# Mutating a minibinder against an MG284/MPN403 family protein

The target is an MG284/MPN403 family protein from *Galactobacillus timonensis*, or possibly one domain of it.

Target sequence: MADNKSTVKTQAEKVAEAKRDDTIMRHLGEVSRACSRNVDLANTLGPGSMIVSPQKLADDTKFIAILQRAVQDLPPKYRLIIEKEYLSISEKGWYKQYFPRSSYAKAKREAVKLVLDILHIDRF

Starting binder: MTEEERREYRKFLERERKFLKFYLLPFSGLTKEQIIEKYKERPNSKYSITNQERIEFFEAIFDFLEFVEKELEELEREE

A model of the two together, with the target as the first chain:
Amino acid sequence: MADNKSTVKTQAEKVAEAKRDDTIMRHLGEVSRACSRNVDLANTLGPGSMIVSPQKLADDTKFIAILQRAVQDLPPKYRLIIEKEYLSISEKGWYKQYFPRSSYAKAKREAVKLVLDILHIDRF
Amino acid sequence: MTEEERREYRKFLERERKFLKFYLLPFSGLTKEQIIEKYKERPNSKYSITNQERIEFFEAIFDFLEFVEKELEELEREE
Repeated sequence: MADNKSTVKTQAEKVAEAKRDDTIMRHLGEVSRACSRNVDLANTLGPGSMIVSPQKLADDTKFIAILQRAVQDLPPKYRLIIEKEYLSISEKGWYKQYFPRSSYAKAKREAVKLVLDILHIDRF
Repeated sequence: MTEEERREYRKFLERERKFLKFYLLPFSGLTKEQIIEKYKERPNSKYSITNQERIEFFEAIFDFLEFVEKELEELEREE
């Protein structure tokens, strides 16, 4: 009798959750690119030259490795979305050769939710 | 570092602080150690990432927040 109330999210809650997930994933993409630049720069300039500390470099390397492994756990369809939409800078409309337009938005939300679940970014 | 560069770095750090606090919001009321214990108590999933790796990822986020707050303190002190 009351189970629908305990499990039903309002439309506002669903929209907010989707926006939160997208915000988190876009930020993870920005951080991932910044971390990759730090690692690439350290490899180019050599040890001791440095803009970032050895501890920061180790943290950046670990962050990239863990994020990349989570992405590799995704089904190929979702992996492509995360890589193209969030982790790299792609042309607008890149998805059109891979997905019908009518299904892309849903597939994107599913991909983001799955990668965040893989990372165990808990959502209560 | 120029004043313009300092201002842009401060804006970056303030945005990062906001995001990291937003990311950590589901864990509100728990200490770093309590959250790590929650991950240790979970069974490992069938995904390639282990609970130890999830702990390490989570620790990196906390360490980044600490770094960001420290940097913001330094910028205020230099004003």

All structures and binding effects here are model predictions, not experimental findings.

## The binder's loop and flanking helices

With Tyr47→His + Ile49→Leu in the binder's loop, predicted binding stays about level. Neither design settles convincingly on the target, so there are no contacts to compare. Only improvements carry forward, and the start remains the running best.

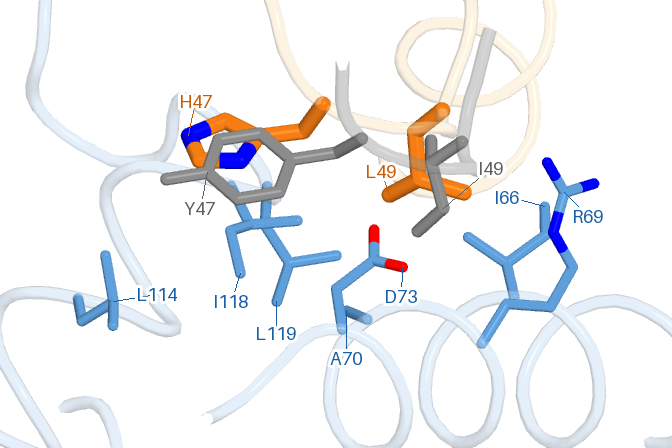
Tyr47→His + Ile49→Leu near target Ile66, Arg69, Asp73 and Ile118, with old side chains gray, new ones orange and target residues blue. These views use one predicted model apiece and draw its polar contacts as dashes; a bond that most other predictions lack is treated as absent in the text.

If Tyr23→Phe + Phe57→Gln is engineered into the binder, the target is expected to find it an essentially unchanged partner. Helix 1 loses a hydroxyl and helix 3 trades a ring for an amide, but placement stays uncertain.

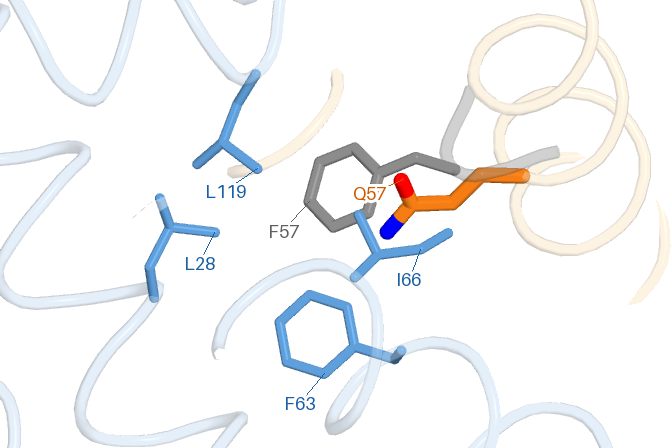
Phe57→Gln near target Leu28, Phe63, Ile66 and Leu119.

As far as predicted binding goes, Arg15→Asn + Tyr23→Trp is roughly neutral. Removing a charge and enlarging a ring on helix 1 still yields no reliable docking.

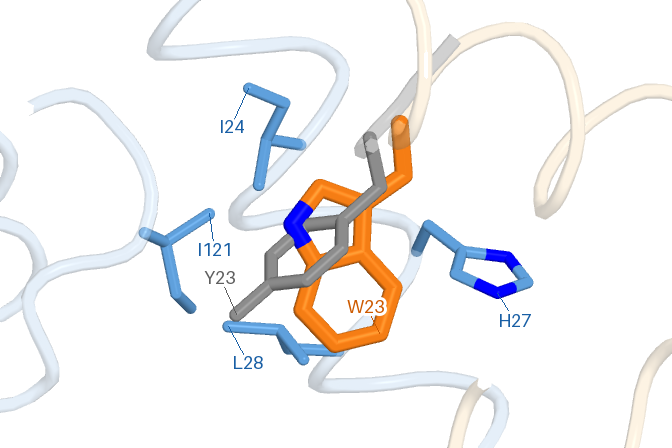
Tyr23→Trp near target Ile24, His27, Leu28 and Ile121.

Phe57→Ala + Phe64→Leu leaves the binder's modelled hold looser than that of the running best. Helix 3 gives up hydrophobic surface, though without a dependable complex on either side, contacts cannot explain the decline.

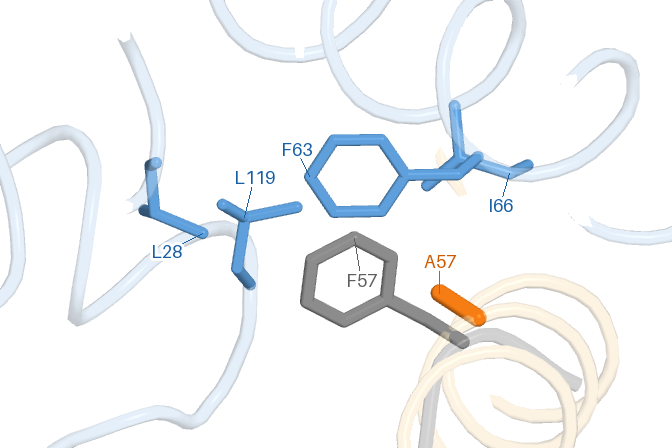
Phe57→Ala near target Leu28, Phe63, Ile66 and Leu119.

When Phe12→Asn + Phe27→Ala is introduced, the predicted complex is much tighter, and this becomes the running best. The binder now has a defined placement, yet on helix 1 Asn12 makes no lasting contact and Ala27 only grazes target Phe124. One or both rings may have obstructed docking; this step cannot tell which.

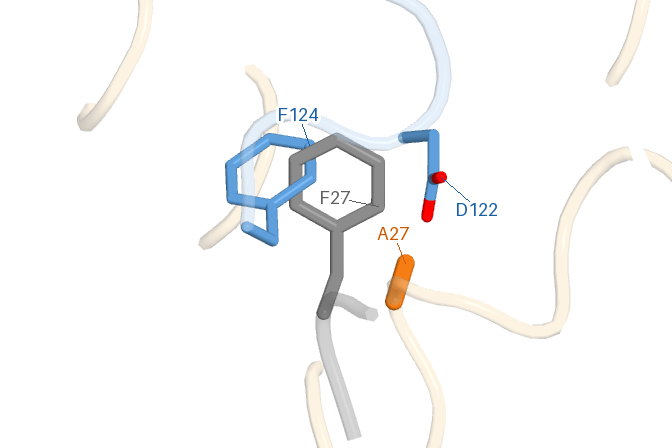
Phe27→Ala near target Asp122 and Phe124.

So, Tyr23→Asp + Ile49→Tyr versus the running best: the variant is predicted to bind far more weakly. Binder Tyr23 lies against target Ile24 and Leu28, and binder Ile49 against target Ile66. A charge at the first nonpolar patch or a bulky ring at the second could explain why reliable docking disappears.

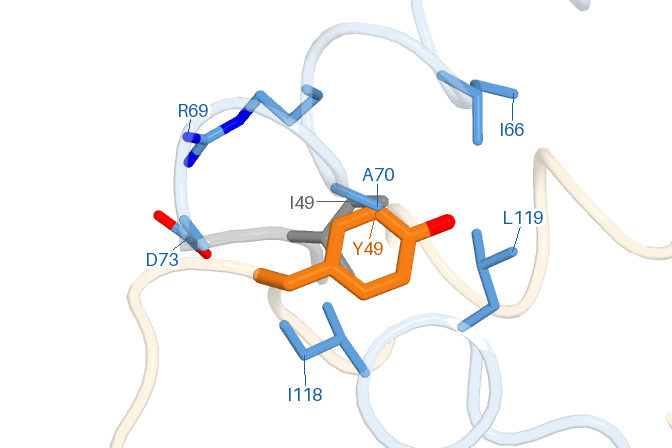
Ile49→Tyr near target Ile66, Arg69, Ala70 and Ile118.

## Around the target's Ile24, His27 and Phe124

With Tyr23→Glu + Ala27→Gln in place, predicted binding holds about steady. Binder Glu23 merely brushes target Thr23, Ile24 and His27, Gln27 finds no stable partner, and binder Lys38 leaves target Phe124. Position 23 can apparently tolerate an acid, which casts suspicion on Tyr49 in the previous step. The pair is not kept.

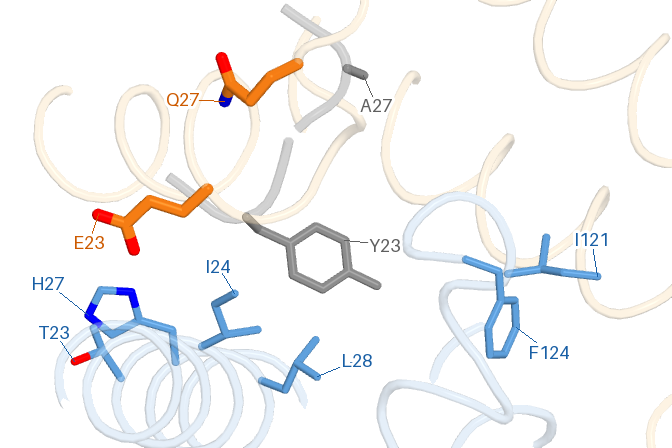
Tyr23→Glu + Ala27→Gln near target Thr23, Ile24, His27 and Phe124.

If Phe19→His + Arg42→Asn is built in, the target is expected to find the binder a looser partner. Phe19 rests on target His27; His19 keeps that contact, adds a hydrogen bond and reaches target Glu30. In the loop, however, the shorter Asn42 loses arginine's hydrogen bond to target His120. Binder Ile49 and Glu53 also leave target Ile66, and these losses seem to outweigh the gains.

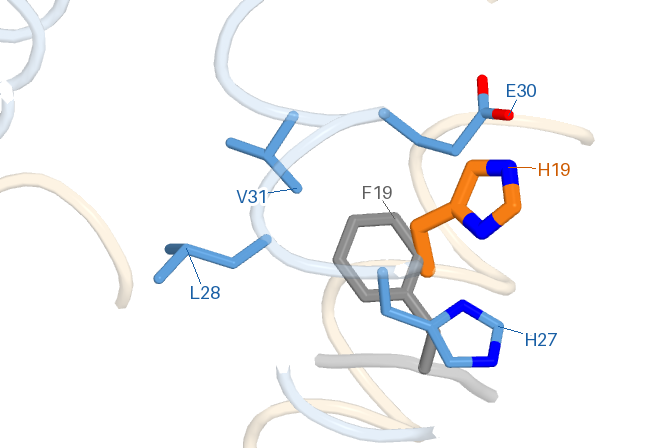
Phe19→His near target His27, Leu28, Glu30 and Val31.

For predicted binding, Ile35→Leu + Phe57→Val is strongly detrimental. On helix 2, Ile35 touches target Phe124, while binder Phe57 nestles among target Phe63, Ile66, Leu67 and Leu119. The variant has no dependable placement. Valine is probably too small for that hydrophobic cluster, although Leu35 may contribute.

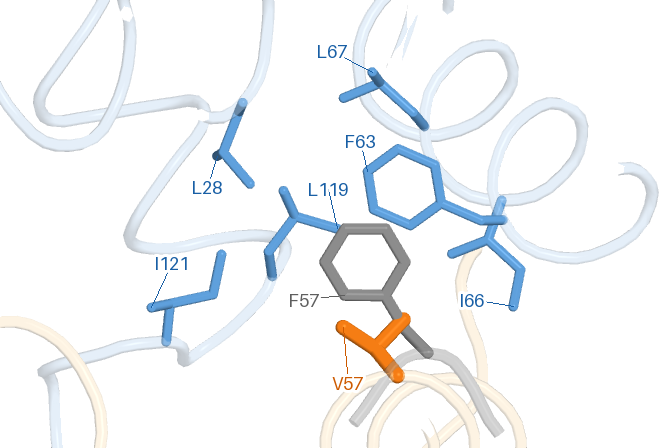
Phe57→Val near target Phe63, Ile66, Leu67 and Leu119.

## The loop and the rim of the interface

Ser28→Leu + Tyr47→Asn leaves the modelled hold on the target tighter, and the pair joins the running best. Binder Ser28 had no steady partner, whereas leucine meets target Ile24, a natural hydrophobic match. Asn47 keeps tyrosine's contact with target Ile118 but gives up Asp73. The binder also shifts, bringing its Leu24 onto target Ile24, so credit cannot go to either mutation alone.

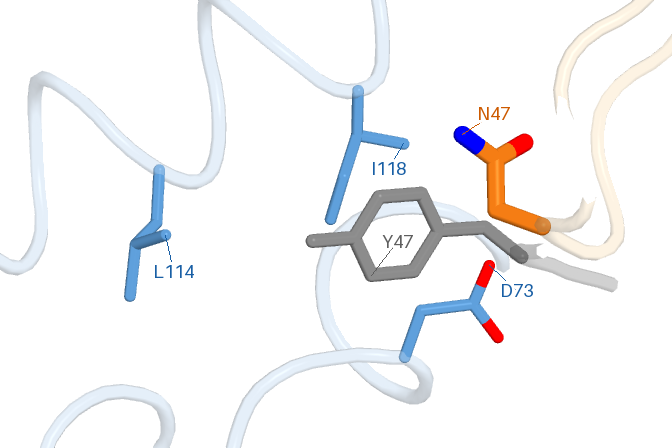
Tyr47→Asn near target Asp73, Leu114 and Ile118.

When Asn47→Glu + Ile49→Leu is introduced, the computed complex is far weaker. Binder Glu47 sits near target Asp117, where like charges probably repel. Leu49 retains target Ile66 and Arg69 but loses isoleucine's contact with Ala70. Further away, binder Tyr39 loses its hydrogen bond to the target's His120 backbone, and binder Glu56 its salt bridge to target Lys62.

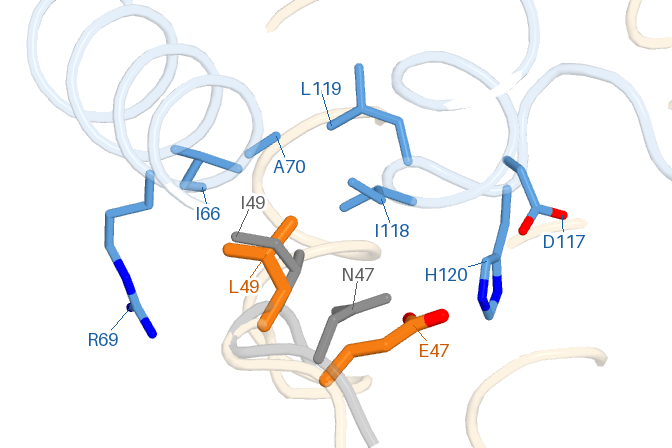
Asn47→Glu + Ile49→Leu near target Ile66, Arg69, Ala70 and Asp117.

## The helical face opposite target Lys56 and Phe63

Set Tyr9→Gln + Phe67→Val against the running best, and the variant is predicted to bind much more weakly. Gln9, on helix 1, only skims target Ile51, where tyrosine packed. Val67, on helix 3, still touches target Lys56 as phenylalanine did. Lost aromatic surface may be the cost, and a new salt bridge from binder Glu16 to target Lys56 does not make up for it.

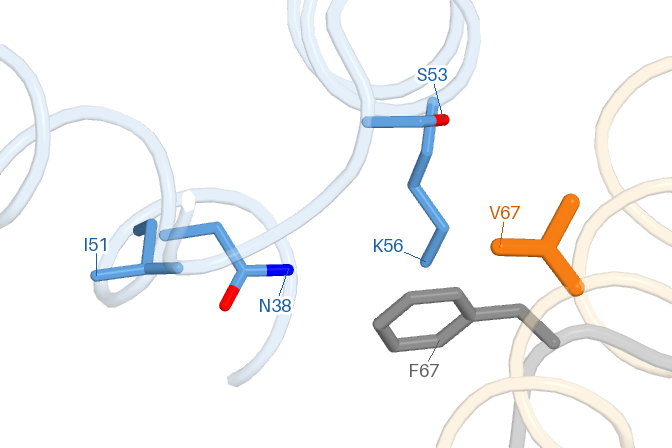
Phe67→Val near target Asn38, Ile51 and Lys56.

With Phe19→Val + Phe64→Ile in place, predicted binding barely moves, and the running best stands. Binder Val19 preserves the contacts with target His27, Glu30 and Val31, suggesting that a ring is optional there. Ile64 keeps target Lys56 but exchanges Ala34 and Cys35 for Asp59. New polar bonds from binder Glu16 may offset packing lost at target Ile24 and Ile66.

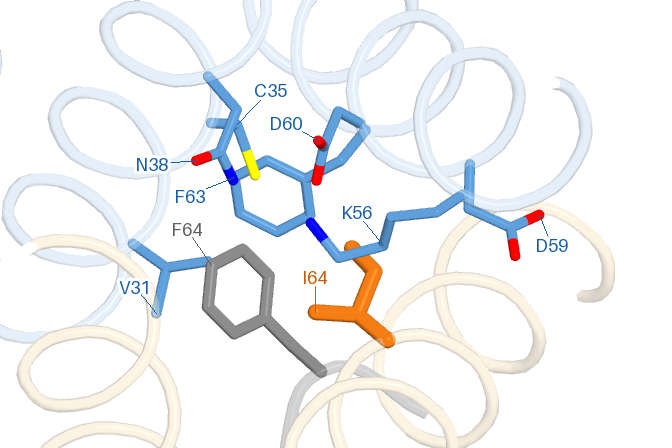
Phe64→Ile near target Cys35, Lys56 and Asp59.

Given Phe64→Tyr + Phe67→Glu, the target is expected to find the binder a far looser partner. Both original rings lean on target Lys56, with Phe64 also covering Ala34 and Cys35. Reliable docking vanishes, perhaps because a hydroxyl or a carboxylate is costly to bury here, even beside a lysine.

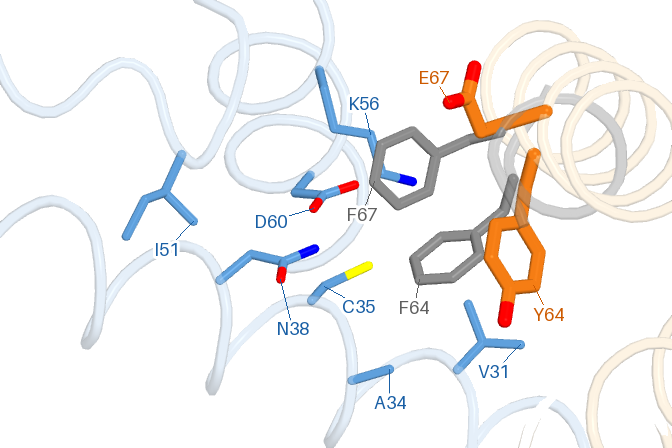
Phe64→Tyr + Phe67→Glu near target Ala34, Cys35, Lys56 and Asp60.

As far as modelled binding goes, Arg15→Asn + Ile49→Ala is highly detrimental, leaving no credible placement. Binder Arg15 forms a salt bridge with target Glu30 but also lies near the like-charged target Arg37, so its value is mixed. Alanine probably cannot span target Ile66, Arg69 and Ala70 as Ile49 does, though the two effects are not separated.

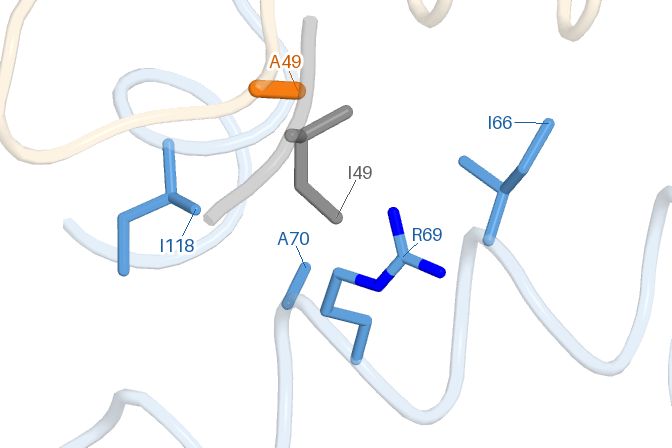
Ile49→Ala near target Ile66, Arg69, Ala70 and Ile118.

Glu16→Phe + Ile61→Phe leaves the predicted hold much looser, again without a settled complex. On helix 1, Glu16 touches target Ala34 and pairs with target Arg37, a salt bridge phenylalanine cannot make. On helix 3, Ile61 already meets target Phe63, so a ring may crowd it.

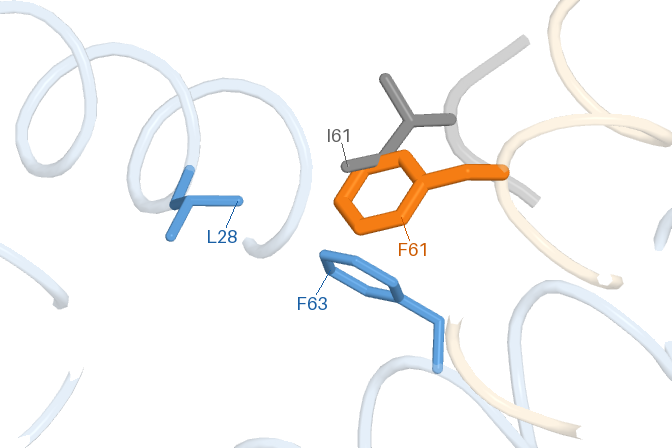
Ile61→Phe near target Leu28 and Phe63.

When Phe57→Leu + Phe67→Met is introduced, the modelled complex is far weaker and its arrangement uncertain. Binder Phe57 touches target Leu28, Phe63, Ile66, Leu67 and Leu119, and binder Phe67 touches target Lys56. Both replacements remain hydrophobic, which suggests that the ring's size and shape matter at one or both sites.

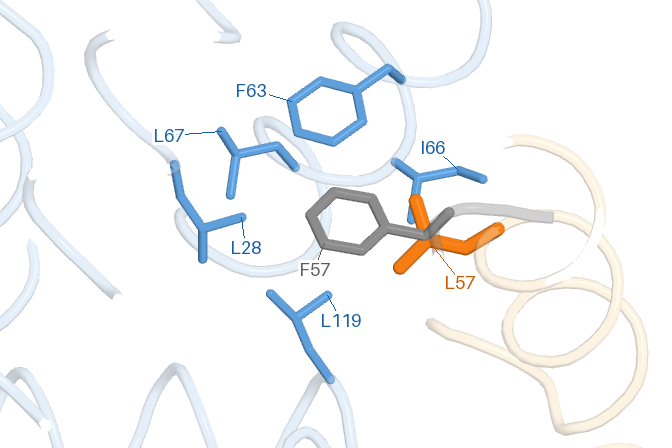
Phe57→Leu near target Leu28, Phe63, Ile66, Leu67 and Leu119.

## Along helix 1

So, Arg15→Ser + Lys18→Tyr versus the running best: the variant is predicted to bind more tightly, and it is carried forward. Binder Ser15 gives up both the salt bridge to target Glu30 and the repulsion from target Arg37. Position 18 has no steady contact before or after. Binder Tyr9 now packs on target Arg37, and binder Arg42 hydrogen-bonds to the target's His120 backbone. Reduced positive charge may help, but the gain is not isolated; Asn15 also removed a charge, without benefit in its pairings.

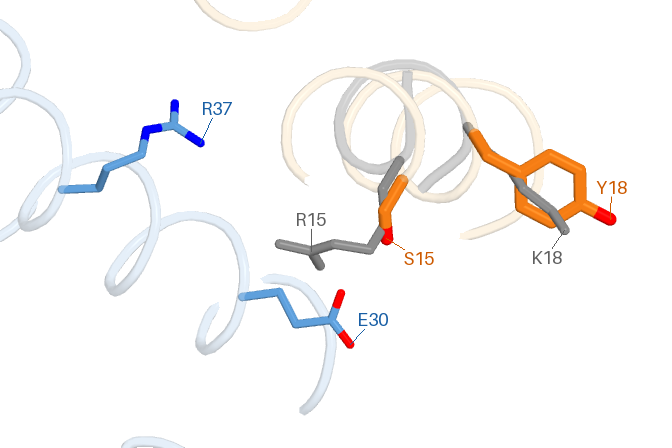
Arg15→Ser + Lys18→Tyr near target Glu30 and Arg37.

With Leu24→Lys + Leu75→Phe in place, predicted binding falls sharply. Binder Leu24 packs against target Ile24, His27 and Leu28, and lysine keeps none of these contacts. The binder shifts, its Tyr9 leaving target Arg37 and Leu41. Position 75, on helix 3, has no steady contact in either form, so a charge at the largely nonpolar patch is the likelier cause.

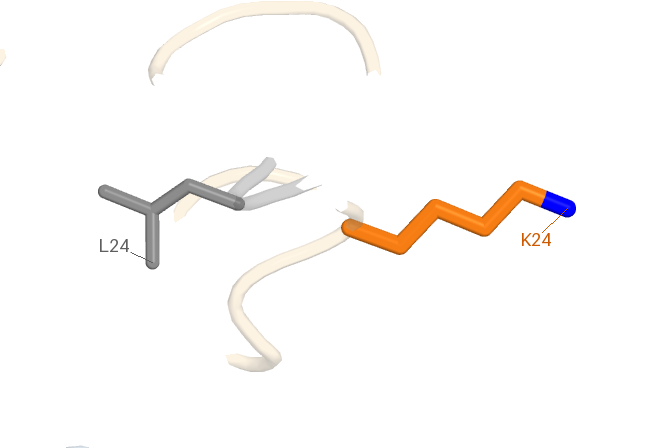
Leu24→Lys, with the old binder laid onto the new pose and no target residue close enough to draw.

## What this target wants from a binder

The overall best design combines Phe12→Asn + Phe27→Ala, Ser28→Leu + Tyr47→Asn and Arg15→Ser + Lys18→Tyr. It is predicted to bind far better than the start, with a confidently modelled interface.

Final binder: MTEEERREYRKNLESERYFLKFYLLPALGLTKEQIIEKYKERPNSKNSITNQERIEFFEAIFDFLEFVEKELEELEREE

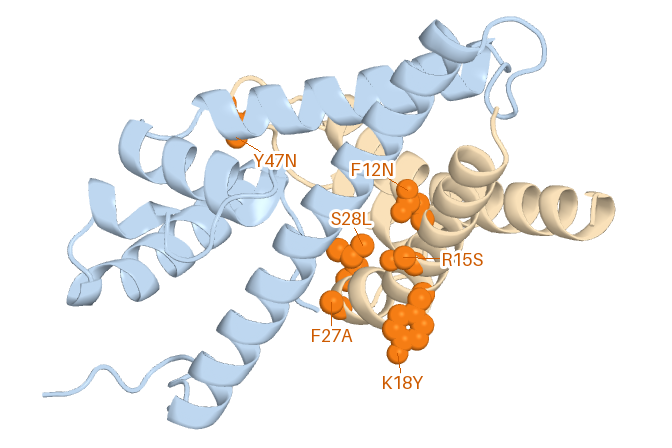
The whole final complex, with the target pale blue, the binder pale orange and side chains that differ from the start as orange spheres.

The predictions favor a well-fitted hydrophobic center: binder Phe57 and Ile61 against the target's Leu28 and Phe63, Ile49 across its Ile66, Arg69 and Ala70, and binder Leu24 and Leu28 on its Ile24. They also favor keeping the binder's aromatic Tyr9 near target Arg37 and Phe67 against target Lys56. Binder positions 19 and 64 appear to accept branched nonpolar side chains too.

Around this center, the modelled complex pairs binder Glu16, Glu53 and Glu56 with target Arg37, Arg69 and Lys62, respectively, and binder Lys38 and Arg42 with target Asp122. Binder Tyr39, Arg42 and Arg54 hydrogen-bond to the target's backbone from Ile118 to His120, and binder Ser48 to target Asp73.

Because the mutations came in pairs, individual preferences are inferences. Within that limit, the predictions argue against keeping phenylalanines at both binder positions 12 and 27, shrinking Phe57 or reshaping Ile49. They also disfavor a positive charge at binder position 24 and an acid at 47, beside target Asp117.